Interface mutations in a minibinder against a bacterial glyoxalase-like domain protein

A tryptophan on a β-strand marks the binding site of this bacterial glyoxalase-like domain protein. Around it lie phenylalanines and other nonpolar side chains, bordered by arginines and polar loops.

Target sequence: MNNEKPSAVAAAAAPAAASACAVNRLVTFAHVVDVQTSVAFYALLGFSPESVLKDSHGCMFWARLRSDKAEIMFARASGPVDPTVQAVLFYMYSRDVAGLRRHLLENGLHDGGRYCGQEGPNGGRRVTFEITHPDYMPAGEFRVAEPDGYCILIGQLG

Starting binder sequence: MTREEEIAMLQSHLREYRAILAAIVRRYRRTYKRSGEPDMDDLDQIRSLPIMIPNDYRRIRRLR

Predicted complex (target, then binder):
């Protein structure tokens, strides 16, 4: 398998019309059991709600959150959410992964130790894993279990 | 929750979603008419409800 990066010449040859047609923004939109629970959890990562919808009982059923340039939307799921079979991963960046991990532990997430697969507890019991230093992220990376079973990886670029 | 209770809950959510969508569409149109620019918060909300509504109908169908 050839994994070499495209050459700079090939990137420069892209047609202007194709570049004008290209997708220029992506926003993650995830189904969750409880939107307020997700808002509270993602606040630990620095997200704040920018836009919310509430039903007639005052229950939040949709929200868009932001942390700097990062965006995510949540909607109340129509049926059960099985946290053990989520296939989507979120890769996030922090300028201080050690500080962020410490913050999460201080706010009640469990220390999960070494990541070795699907061991994080679901919804009611949140887990952080040890910081590792893979070749692609030498300044550090760790995993977090969020309430609906989406896997979060948090890396440090510098 | 029984099957029938879950269907009733979903039907209640659908009625609220449709009413909220209609209200947001009206607000979006008024704001756009006045300013000449789309309100992006309204647009995000308008896009999301048409995803949620079919999902609730699909869940009801499976329960029946």
């Amino acid at each position: 398998m050839n994994n070499e990066k495209p050459s700079a010449v090939a990137a420069a040859a892209a047609p202007a019309a194709a570049s004008a047609c290209a997708v220029n923004r992506l926003v993650t939109f995830a189904h969750v059991v409880d939107v307020q629970t997700s808002v509270a959890f993602y606040a630990l990562l620095g997200f704040s709600p920018e836009s919310v919808l509430k039903d007639s009982h005052g229950c939040m059923f949709w929200a868009r959150l932001r942390s700097d340039k990062a965006e995510i939307m949540f909607a109340r799921a129509s049926g059960p959410v099985d946290p053990t079979v989520q296939a989507v991963l979120f890769y996030m960046y922090s300028r201080d992964v050690a500080g962020l991990r410490r913050h999460l532990l201080e706010n009640g997430l469990h220390d999960g130790g070494r990541y070795c697969g699907q061991e994080g507890p679901n919804g009611g019991r949140r887990v952080t894993f040890e910081i590792t230093h893979p070749d692609y992220m030498p300044a550090g990376e760790f995993r977090v279990a969020e309430p609906d079973g989406y896997c979060i990886l948090i890396g440090q670029l510098g | 929750m029984t099957r029938e209770e879950e269907i009733a809950m979903l039907q209640s959510h659908l009625r609220e979603y449709r009413a909220i969508l209609a209200a947001i569409v009206r607000r979006y149109r008024r704001t756009y008419k006045r300013s000449g620019e789309p309100d992006m918060d309204d647009l995000d909300q308008i896009r999301s409800l048409p995803i949620m509504i079919p999902n609730d109908y699909r869940r009801i169908r499976r329960l029946r």

Every structure and outcome described here is computed, and none comes from a binding experiment. The 64-residue binder meets the target with two helices. Each mutant is made from the current lead, the best design up to that point, and is ranked against it. The starting design is the first lead, and mutations always refer to the binder.

D44S changes Asp44 in the binder's second helix, which rests against target Trp62 and Arg64 and forms a salt bridge with the latter. Predicted affinity is essentially unchanged, and the starting design stays. Ser44 hydrogen bonds to Arg64, which may make up for the lost salt bridge.

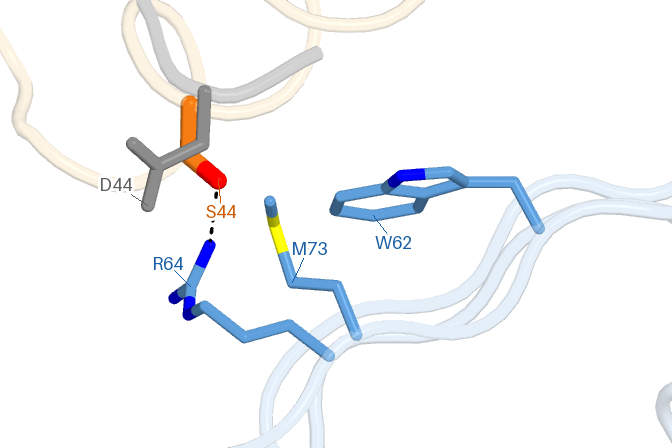
D44S is shown with the old side chain in gray, the new one in orange, and target Trp62, Arg64 and Met73 in blue. Here and below, any dashes link polar atoms that lie close in one sampled model; a bond that most other predictions lack is treated as absent in the text.

E16K/D56Q alters both helices. Binder Glu16, in the first, hydrogen bonds to target Ser56 near target Asp55, while binder Asp56, in the second, hydrogen bonds to target Ser78. Predicted affinity falls sharply, and the complex cannot be modelled reliably. Lysine might seem suited to a neighboring aspartate, but either mutation could disrupt hydrogen bonding to the target's loops.

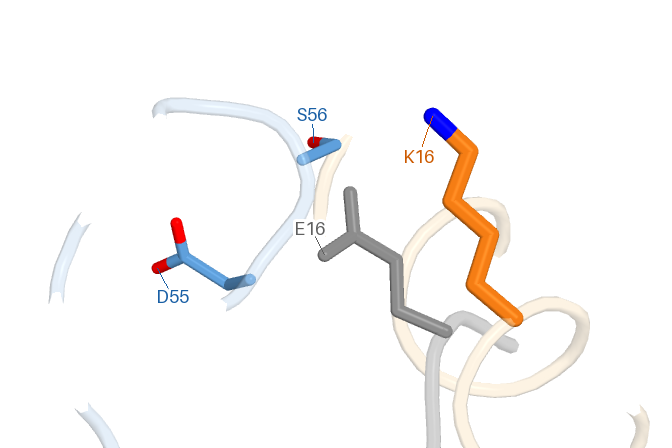
E16K is shown beside target Asp55 and Ser56.

L10H replaces a first-helix leucine that lies against target Ser78. The mutation is predicted to impair binding. With the binder's placement uncertain, one possible reading is that the more polar histidine ring fits this loop less well than leucine.

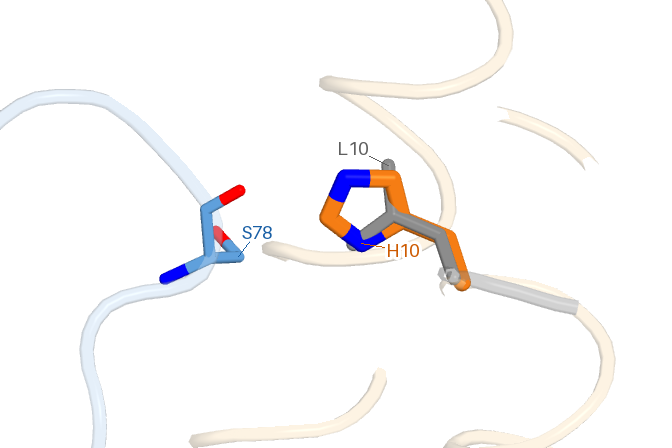
L10H is shown with target Ser78.

In Y17D/Q45W, the original binder Tyr17 touches target Phe61 and hydrogen bonds to Arg76, and binder Gln45 hydrogen bonds to target Ser51 while lying across Leu53 and Trp62. This mutant is far inferior by the score and has no dependable bound model. Loss of the tyrosine ring, crowding by tryptophan, or both could be responsible.

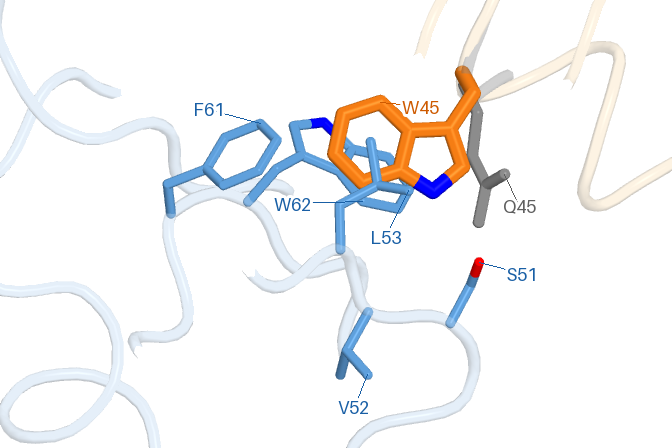
Q45W is overlaid on the lead's pose, with target Ser51, Val52, Leu53, Phe61 and Trp62.

E16R/D44Q exchanges the glutamate bonded to target Ser56 and the aspartate paired with target Arg64. Predicted affinity decreases greatly, leaving the new contacts unresolved. Since serine is tolerated at binder position 44, the long, positive Arg16 is the likelier cause, although neither mutation is tested alone.

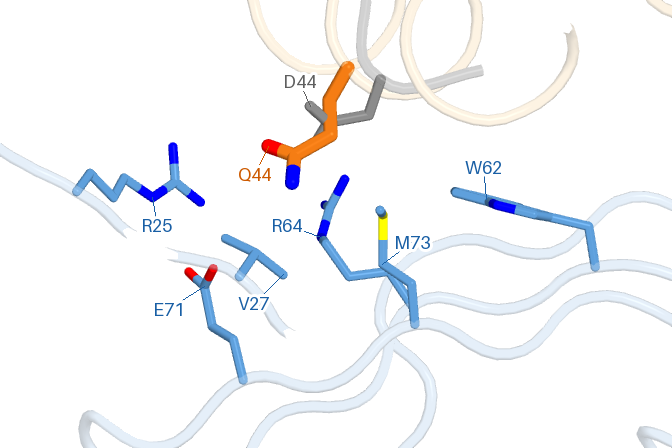
D44Q is overlaid on the lead's pose, among target Arg25, Val27, Trp62, Arg64, Glu71 and Met73.

M52Y acts on a second-helix methionine that nestles against target Phe61 and Ala75. It is predicted to impair binding severely, and no trustworthy arrangement of the two chains emerges. A space that accepts flexible methionine probably cannot accommodate a rigid ring with a polar tip.

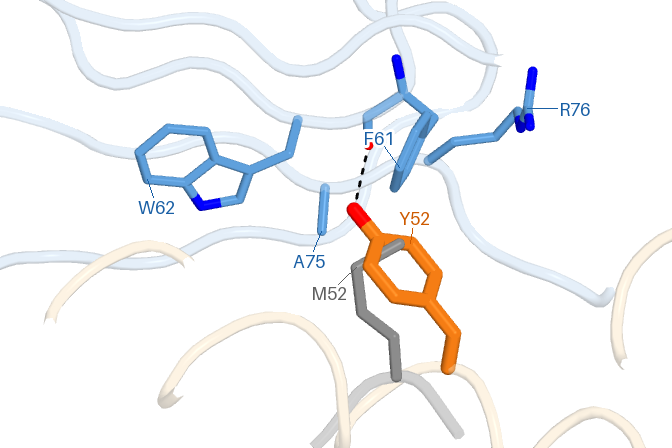
M52Y is shown with target Phe61, Trp62, Ala75 and Arg76.

Q45D/N55Q changes the glutamine that contacts target Ser51, Leu53 and Trp62, together with binder Asn55, a hydrogen bond partner of target His31. A large fall in predicted affinity follows, with no reliable binding mode. A short, charged aspartate may cover the leucine and tryptophan poorly, though the longer amide at position 55 could also contribute.

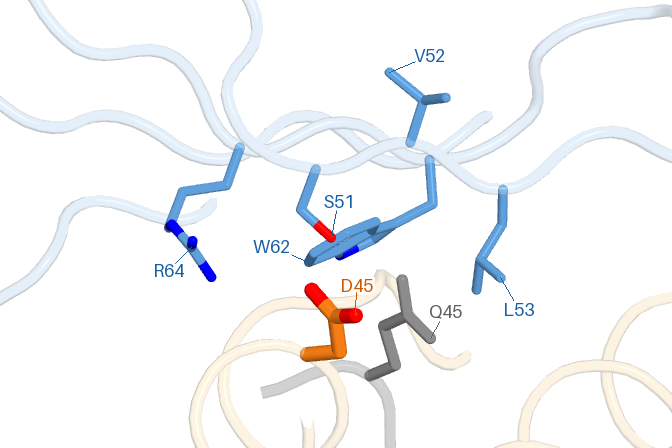
Q45D is overlaid on the lead's pose, near target Ser51, Val52, Leu53, Trp62 and Arg64.

E16D/D44F shortens the acid bonded to target Ser56 and replaces the aspartate lying on target Trp62 and Arg64. Predicted affinity rises, and this mutant becomes the current lead. Binder Asp16 keeps the hydrogen bonds to Ser56 and now fits against both it and target Asp55, despite the latter's like charge. Binder Phe44 gives up the salt bridge but spans target Val27, Trp62, Arg64 and Met73. Elsewhere, target Leu53 trades contact with binder Leu49 for binder Ile20, and binder Gln45 loses its bond to target Ser51. Covering a largely nonpolar patch with a ring plausibly helps, but the two mutations cannot be credited separately.

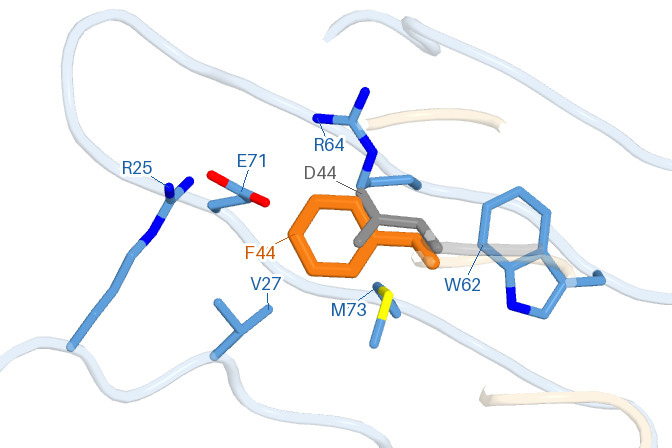
D44F is shown among target Arg25, Val27, Trp62, Arg64, Glu71 and Met73.

M52V/D56S shrinks the methionine on target Phe61 and Ala75 and the aspartate bonded to target Ser78. By the score, the pair is markedly inferior to the current lead. Its contacts cannot be assigned with confidence, but the shorter side chains may fail to reach their partners.

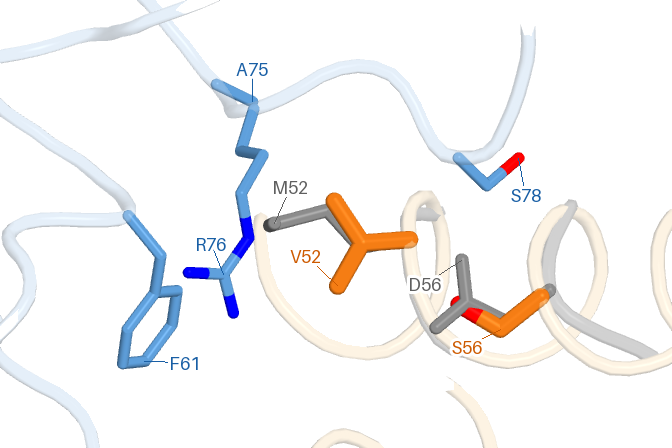
M52V and D56S are shown with target Phe61, Ala75, Arg76 and Ser78.

R29E reverses the charge of binder Arg29, a first-helix residue with no persistent target contact. Predicted affinity decreases. Glu29 also stays clear of the target, yet binder Phe44 loses its contacts with target Val27 and Trp62. The effect seems indirect, perhaps through overall charge, as no local contact explains it.

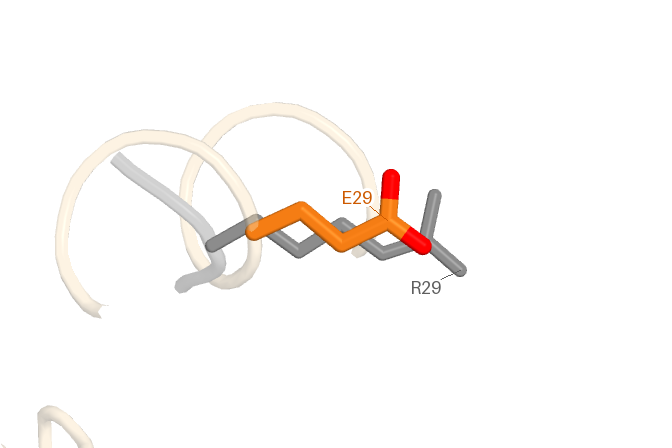
R29E is shown with no target residue near enough to draw.

Y17E/F44V removes two binder rings, the tyrosine that meets target Phe61 and Arg76 and the phenylalanine over target Val27, Trp62, Arg64 and Met73. Together they are predicted to impair binding greatly, and the binder finds no well-defined position. Lost aromatic packing at either site is a reasonable explanation.

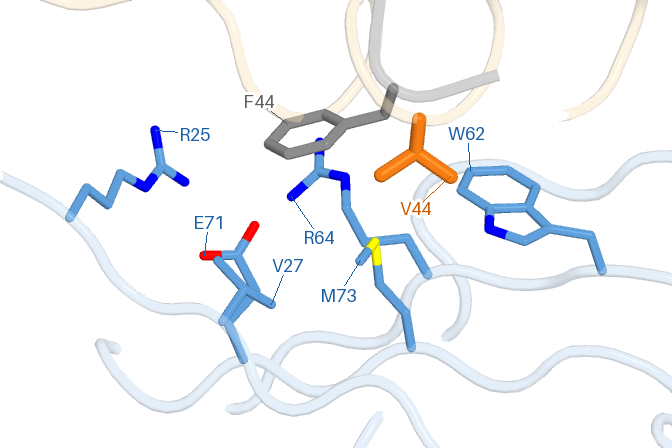
F44V is shown among target Arg25, Val27, Trp62, Arg64, Glu71 and Met73.

Q45K/N55S involves binder Gln45, which in the current lead lies on target Leu53 and Trp62, and binder Asn55, which now only grazes target His31 and Ser78. The mutant is superior by the score, and both mutations are carried forward. Lys45 retains the packing and restores a hydrogen bond to target Ser51, while Ser55 hydrogen bonds to Ser78. Binder Ile24 loses contact with Leu53. Either new polar interaction could underlie the gain, with lysine offering a nonpolar stem as well as a donor at its tip.

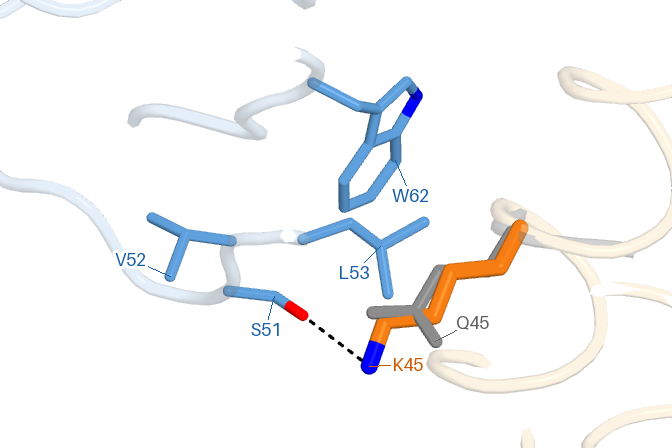
Q45K is shown with target Ser51, Val52, Leu53 and Trp62.

P50R replaces a proline within the second helix that makes no lasting contact with the target. Predicted affinity increases, making this the current lead. Arg50 has no steady partner on the target either, but binder Phe44 now reaches target Arg25, and binder Met52 reaches target Phe29. Proline interrupts helical hydrogen bonding, so its removal may let the helix seat better. The added positive charge could also play a part.

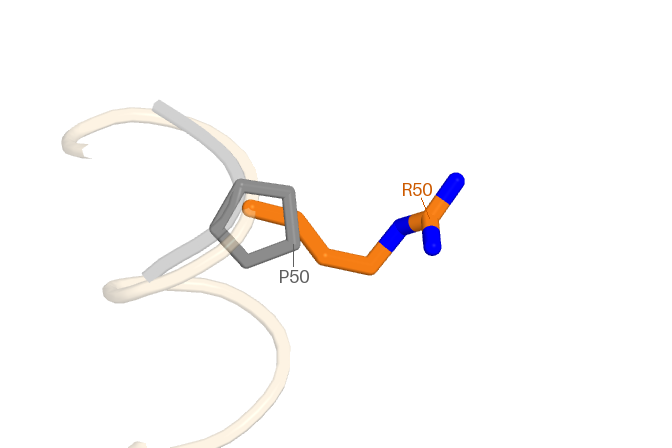
P50R is shown without target residues, none being close enough to draw.

D41Y/L49M changes two second-helix residues. Binder Asp41 hydrogen bonds to target Ser51 and forms a salt bridge with Arg64, and binder Leu49 touches target Phe61. Predicted affinity falls steeply, and the modelled complex is too uncertain to read. Tyrosine cannot supply the salt bridge, which may matter, but a poor fit of methionine is not excluded.

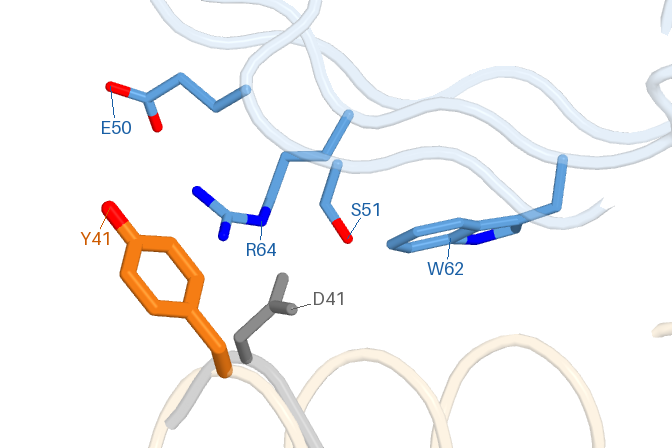
D41Y is overlaid on the lead's pose, beside target Glu50, Ser51, Trp62 and Arg64.

F44V/K45W alters neighbors that both touch target Trp62. The phenylalanine also covers target Arg25, Val27, Arg64 and Met73, and the lysine meets target Ser51 and Leu53. The result is far inferior by the score, with no credible docked structure. Valine may leave its patch uncovered, and tryptophan may be too broad for the adjacent space.

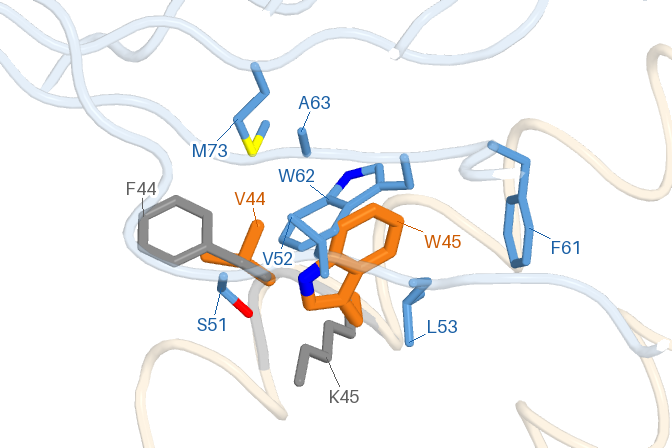
F44V and K45W are overlaid on the lead's pose, with target Ser51, Leu53, Phe61, Trp62 and Met73 among the residues drawn.

K45L/D56H substitutes the lysine at target Ser51, Leu53 and Trp62 and the aspartate at target Ser78. There is a large decrease in predicted affinity, and the interface is left undefined. Leucine's side chain cannot hydrogen bond, and histidine may not reproduce aspartate's geometry, so either could account for the loss.

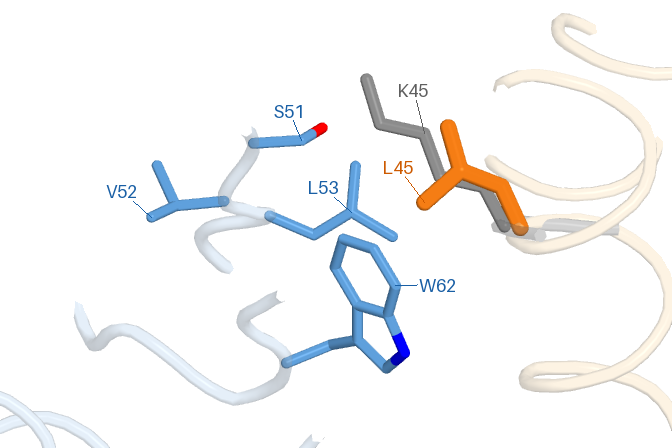
K45L is shown with target Ser51, Val52, Leu53 and Trp62.

D41R reverses the charge of the aspartate that engages target Ser51 and Arg64. This mutation is predicted to impair binding. Arg41 holds no stable contact, and binder Phe44 comes away from target Arg25, Val27 and Trp62. The acid probably anchors this part of the helix, whereas arginine would be repelled by Arg64.

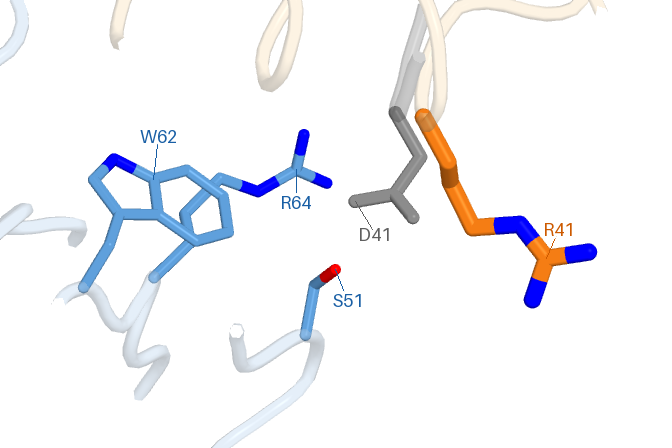
D41R is shown beside target Ser51, Trp62 and Arg64.

S12A/S55F replaces binder Ser12, which brushes target His57 from the first helix, and binder Ser55, which hydrogen bonds to target Ser78. Predicted affinity holds about level, so the current lead is kept. Ala12 makes no sustained contact, Phe55 leans on target His31, and binder Phe44 loses touch with target Arg25. The new packing may offset the lost hydrogen bond.

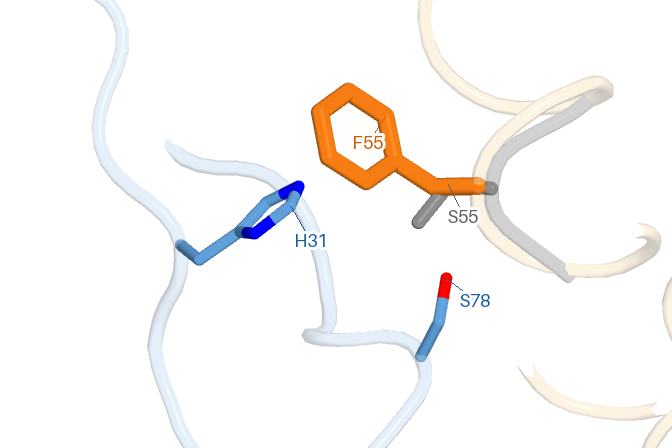
S55F is shown with target His31 and Ser78.

The best design overall carries E16D/D44F/Q45K/P50R/N55S. It is far superior to the starting design by the score, and its interface is predicted with confidence.

Final binder sequence: MTREEEIAMLQSHLRDYRAILAAIVRRYRRTYKRSGEPDMDDLFKIRSLRIMIPSDYRRIRRLR

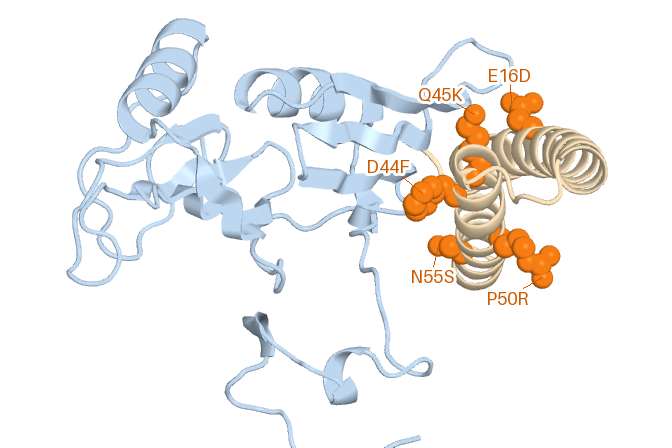
The whole final complex is shown with the target in pale blue, the binder in pale orange, and side chains that differ from the start as orange spheres.

For this target, the predictions favor a binder that covers the nonpolar surface around target Phe29, Phe61 and Trp62 and makes polar contacts at its edges. In the preferred design, binder position 44 offers an aromatic ring to the patch beside Trp62, and position 45 offers a long side chain whose tip can hydrogen bond to target Ser51, although each is supported only as part of a pair. Position 52 favors flexible methionine over tyrosine. Binder Tyr17, Ile20, Ser48, Leu49 and Ile51 complete the cover.

At the edges, the predictions favor an acid at binder position 41 facing target Arg64, aspartate at 16 against target Ser56, and binder Leu10 and Asp56 at target Ser78. Position 55 appears to accept either a small hydrogen-bonding residue or a ring that reaches target His31. Away from the interface, arginine ranks above proline at binder position 50 and above glutamate at 29.

Single mutants argue against histidine at binder position 10, glutamate at 29, arginine at 41 and tyrosine at 52. With less certainty, since the evidence comes from pairs, the predictions also disfavor basic residues at 16, acids at 17, valine at 44, tryptophan, aspartate or leucine at 45, and replacement of binder Asp56.